# A minibinder against a methionine-centred patch

A methionine sits in the middle of this site on the R3H domain-containing protein from the Parcubacteria group, among leucines and a rim of polar residues. All structures and outcomes here were computed, and none was measured in a laboratory.

Target: MEQEKLSKIKEITEGLIEKMGLDGQATVVEGADLGAVVQIASQEAGYLIGRNGDNLKAIQQLVRALVSKQIVDAPRLTLDVNNYQQERLDMLKDTALGAARQVASYGTVRSLPPMNSYERRVVHTALAGIPGIKTESEGEGEERRIVIRPA

Starting binder, 76 residues: MRRRRRERRAERRFRRLEELIEELIEVVSSEEEREALYNVLDIVLDIYAKRDGASKGFVRELREFLRRIIEERFER

Binder helix 1 lay against target L16, K19, M20, L62, A65, L66 and K69. Helix 2 ran from target Q61 across M20 to Y47 and the loop residues G21, L22 and E44. Each variant was made from, and compared with, the best design so far, called the working design. All mutations are in the binder.

## Helix 2 and the central patch

D46W, in helix 2, was predicted to be tolerated, with no real change. The aspartate had only grazed target Y47, whereas the tryptophan packed against it. The added aromatic contact brought no evident benefit, and it was not kept.

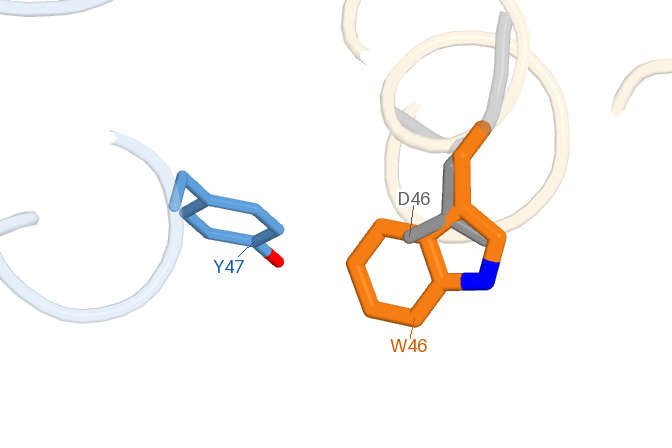
D46W beside target Y47, with the old side chain gray, the new one orange and target residues blue. Dashes in these pictures mark polar contacts in a single prediction; the description keeps to bonds found in a majority of the models.

Together, L24H, E32R and A36Q were predicted to be damaging. In helix 1, H24 kept target L66 but lost L62. In helix 2, R32 gave up the hydrogen bond to target Q61, and Q36 touched Q61 and L62 instead of A58 and L62. Polar groups may suit this leucine-rich surface poorly, though no single mutation could be blamed.

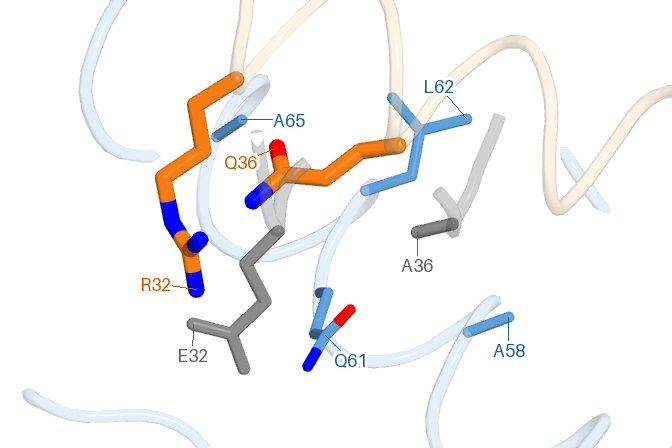
A36Q and E32R with target A58, Q61, L62 and A65.

V40Y was predicted to be neutral and was set aside. The valine had packed on target M20, A58, I59 and L62. The tyrosine kept M20 and L62 and reached L16, hydrogen-bonding to its backbone, while binder E23 lost its salt bridge to target K19. Gains and losses may have cancelled.

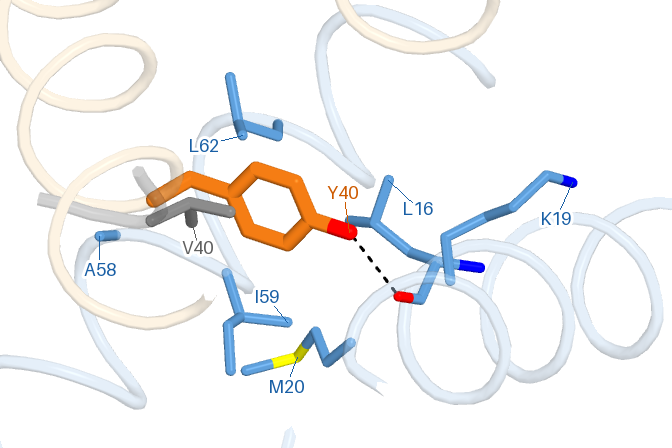
V40Y among target L16, K19, M20, A58, I59 and L62.

## Helix 1 and the outer surface

R16T was predicted to be advantageous and entered the working design. Both side chains packed on target K19, and binder E32 stopped packing on target Q61, so the contacts did not explain the gain. Removing a positive charge beside a lysine may have eased repulsion.

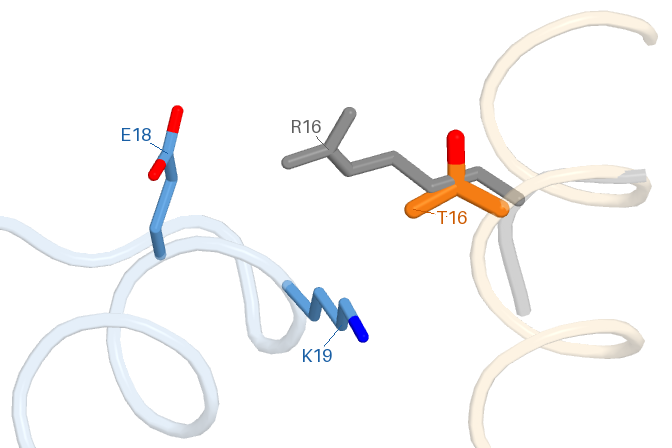
R16T near target E18 and K19.

The combination of R13Q, E22K and E71R was also predicted to be advantageous, and all three were carried forward. None of these positions, two in helix 1 and one in helix 3, held a steady target contact before or after. Binder L24 gained target L16, while binder T16 lost K19 and E23 lost L66. Any effect was presumably indirect and could not be assigned to one mutation.

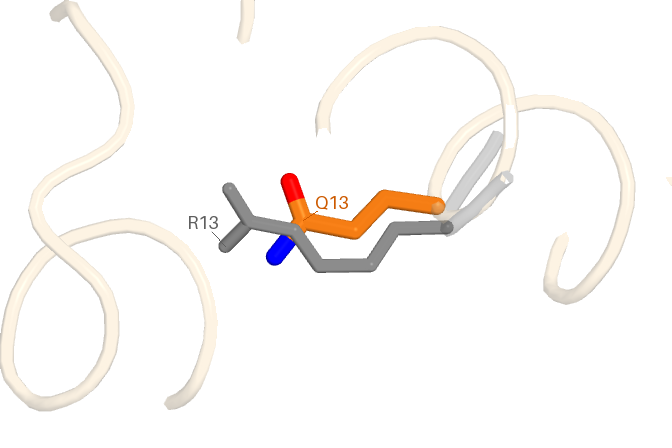
R13Q, with no target residue close enough to be drawn.

## Along the two contact helices

For N39M the prediction was essentially unchanged, and the asparagine stayed. Either residue packed on target A58, so the longer, nonpolar chain found no new partner.

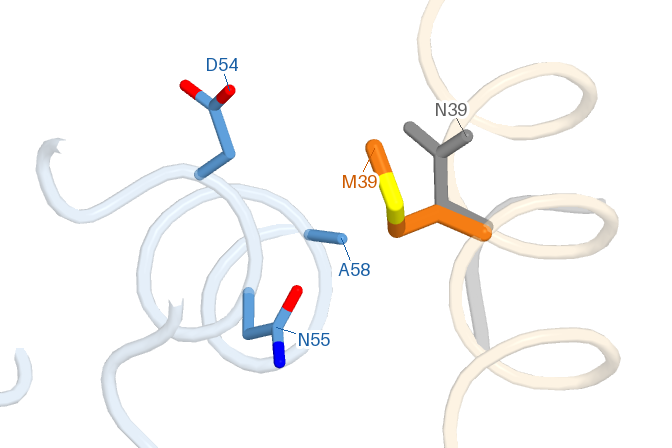
N39M near target D54, N55 and A58.

E33M, V44H and R51Y, all in helix 2, were predicted to be damaging as a set. M33 packed on target Q61 and L62, which the glutamate had only brushed, and H44 stayed on target M20. Y51, however, lost the arginine's hydrogen bond to the target G21 backbone, its salt bridge to E44 and its packing on Y47. That loss was a plausible cause, though this variant did not isolate it.

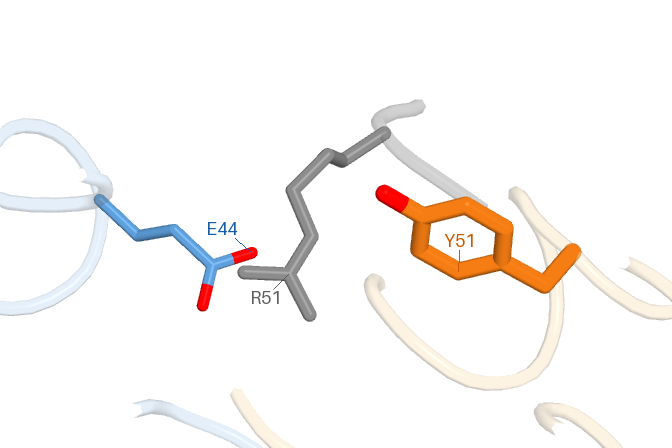
R51Y near target E44, with the old binder laid onto the new pose.

Combining L24A, V27I and E32I was predicted to be severely damaging. The leucine had packed on target L16, L62 and L66, and the alanine held none of them. I27 kept target L66 and K69 but lost A65, while position 32 remained at the fringe of Q61. Emptying the space between three leucines seemed the likeliest cost, although the mutations came together.

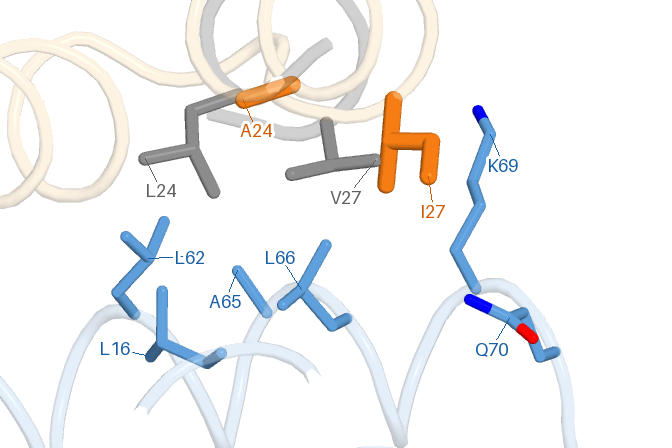
V27I and L24A with target L16, L62, A65, L66 and K69.

D46A was predicted to be tolerated but offered no gain. The faint contact with target Y47 disappeared. Since aspartate, tryptophan and alanine fared alike, this position appeared to contribute little.

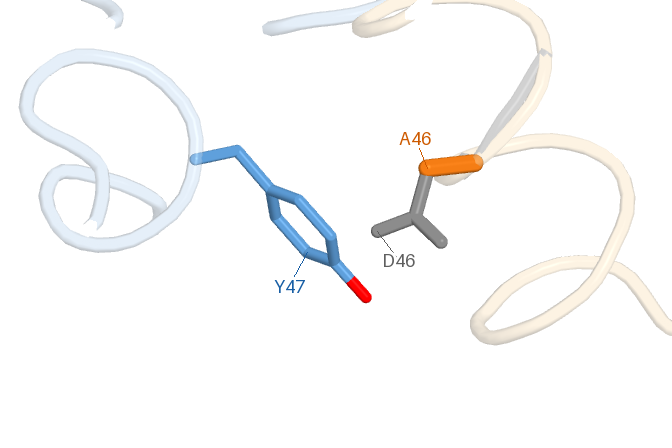
D46A beside target Y47.

Heavy damage was predicted for V40A with I43L and V44Q. A40 only skimmed target M20 and L62, where the valine had packed on both and on A58 and I59. L43 kept target M20 and N55 and added Y47, and Q44 still lay on M20. Lost bulk or added polarity around the methionine could account for the result, but their shares were unresolved.

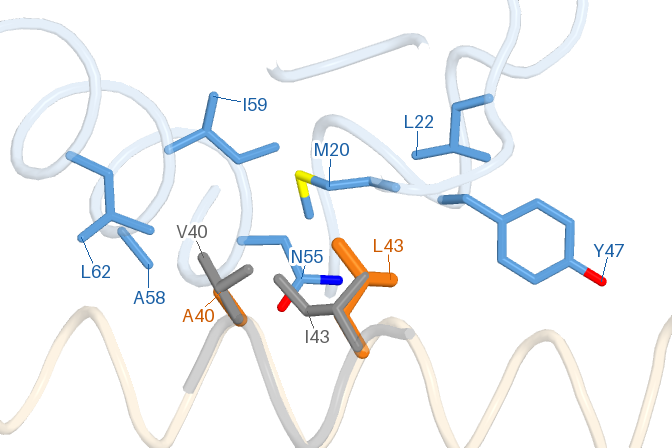
I43L and V40A with target M20, L22, Y47, N55, A58, I59 and L62.

## The flanks and ends of helix 2

N39T was predicted to make no appreciable difference and was not adopted. Threonine packed on target A58 just as asparagine and methionine had, suggesting that this small contact demanded no particular chemistry.

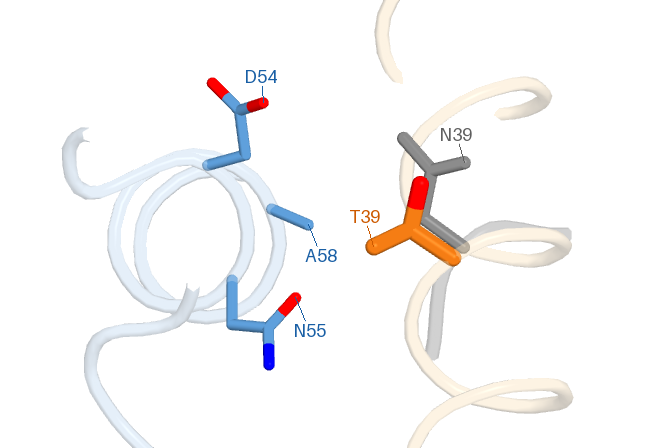
N39T near target D54, N55 and A58.

The charge reversal E35R was predicted to be tolerated, leaving the working design as it was. Neither side chain steadily touched the target. Binder E32 regained its hydrogen bond to target Q61, while a few packing contacts lapsed elsewhere.

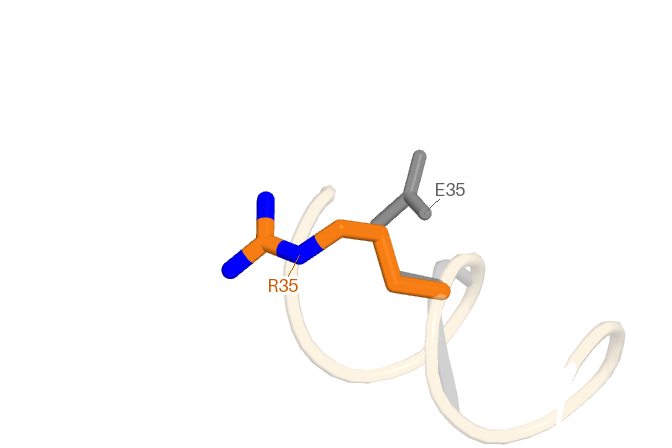
E35R, with no target residue near enough to be shown.

I47Y was predicted to be damaging. The tyrosine kept the isoleucine's contacts with target L22 and Y47 and added packing and a hydrogen bond to target E44. However, binder R51 lost target Y47, and binder L24 lost target L16 and L62. The larger ring may have shifted how the whole binder sat.

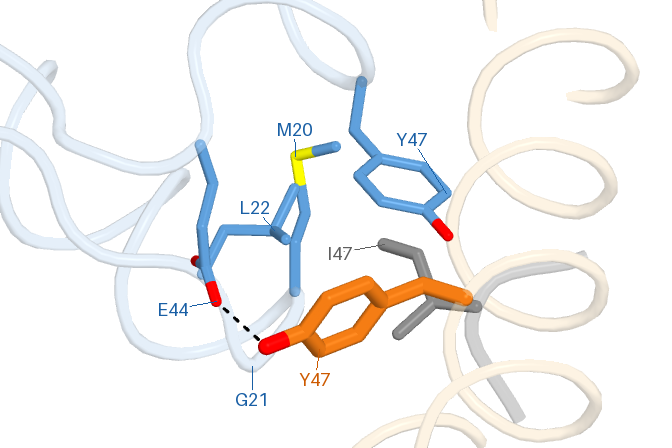
I47Y with target M20, G21, L22, E44 and Y47.

A36S came out level in the prediction and was not retained. Serine preserved the alanine's packing on target A58, Q61 and L62, so a small hydroxyl apparently fitted there.

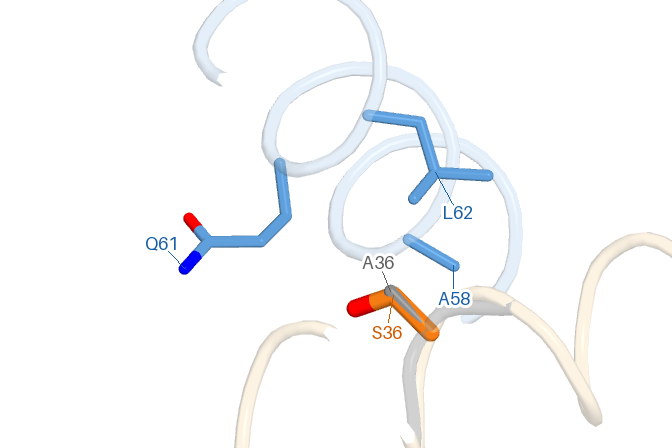
A36S against target A58, Q61 and L62.

On its own, R51N was predicted to be damaging. The asparagine made no steady target contact, forfeiting the G21 backbone hydrogen bond, the E44 salt bridge and the Y47 packing. As with the earlier tyrosine, it probably lacked the reach and positive charge to engage these loops.

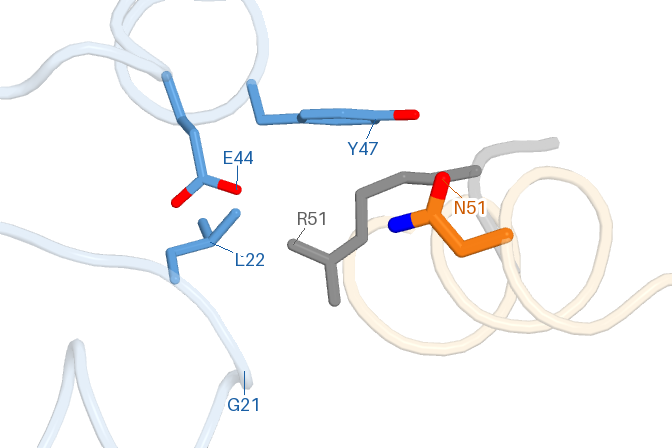
R51N with target G21, L22, E44 and Y47.

## The inner face of helix 1

L20R was predicted to be strongly damaging. The leucine had packed on target L16 and K19, whereas the arginine touched only K19. Binder L24 also came off target L62 and L66, and binder V27 off K69. A positive charge between a leucine and a lysine probably pushed helix 1 out of place.

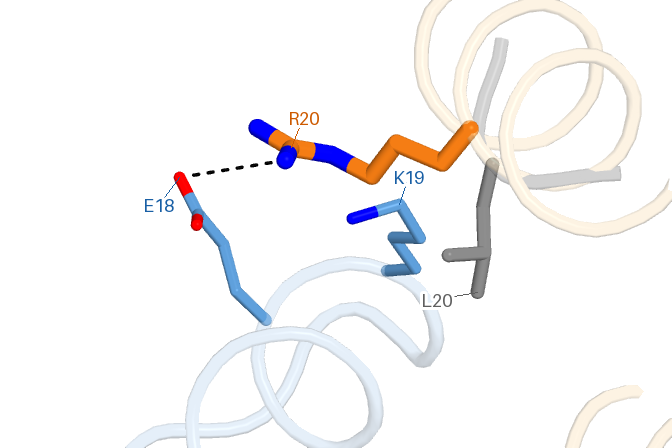
L20R near target E18 and K19, with the old binder laid onto the new pose.

## What the target wants

The best design carried R13Q, R16T, E22K and E71R. It was predicted to be far better than the start, with a confidently modelled interface.

Final binder: MRRRRRERRAERQFRTLEELIKELIEVVSSEEEREALYNVLDIVLDIYAKRDGASKGFVRELREFLRRIIRERFER

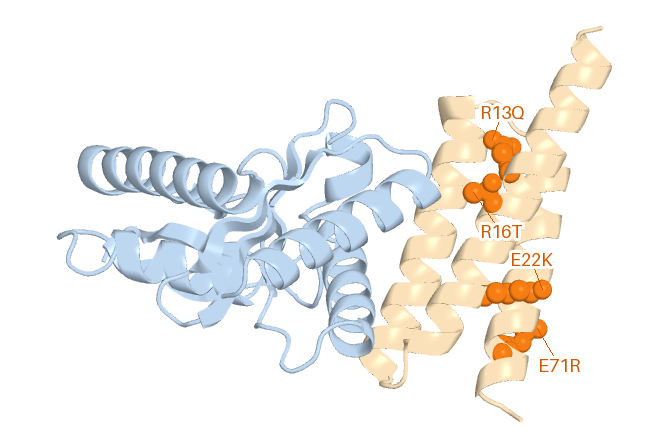
The final complex, with the target pale blue, the binder pale orange and side chains that differ from the start as orange spheres.

The predictions favored keeping a hydrophobic core: binder L20, L24 and V27 along target L16, K19, L62 and L66, and binder V40, I43 and V44 around target M20. At the loop end, they favored isoleucine over tyrosine at binder position 47, and arginine at 51 to reach target E44 and the G21 backbone. Single mutations supported the choices at binder 20, 47 and 51, while the case for the rest came from grouped mutations and contacts.

Binder position 40 accepted valine or tyrosine, 36 accepted alanine or serine, and 35, 39 and 46 were permissive. The predicted gains came at the periphery, from threonine at binder 16 and a set of outer substitutions. The predictions argued against arginine near target K19, and more tentatively against small or polar replacements in the core. Extra contacts alone were no sign of a better design.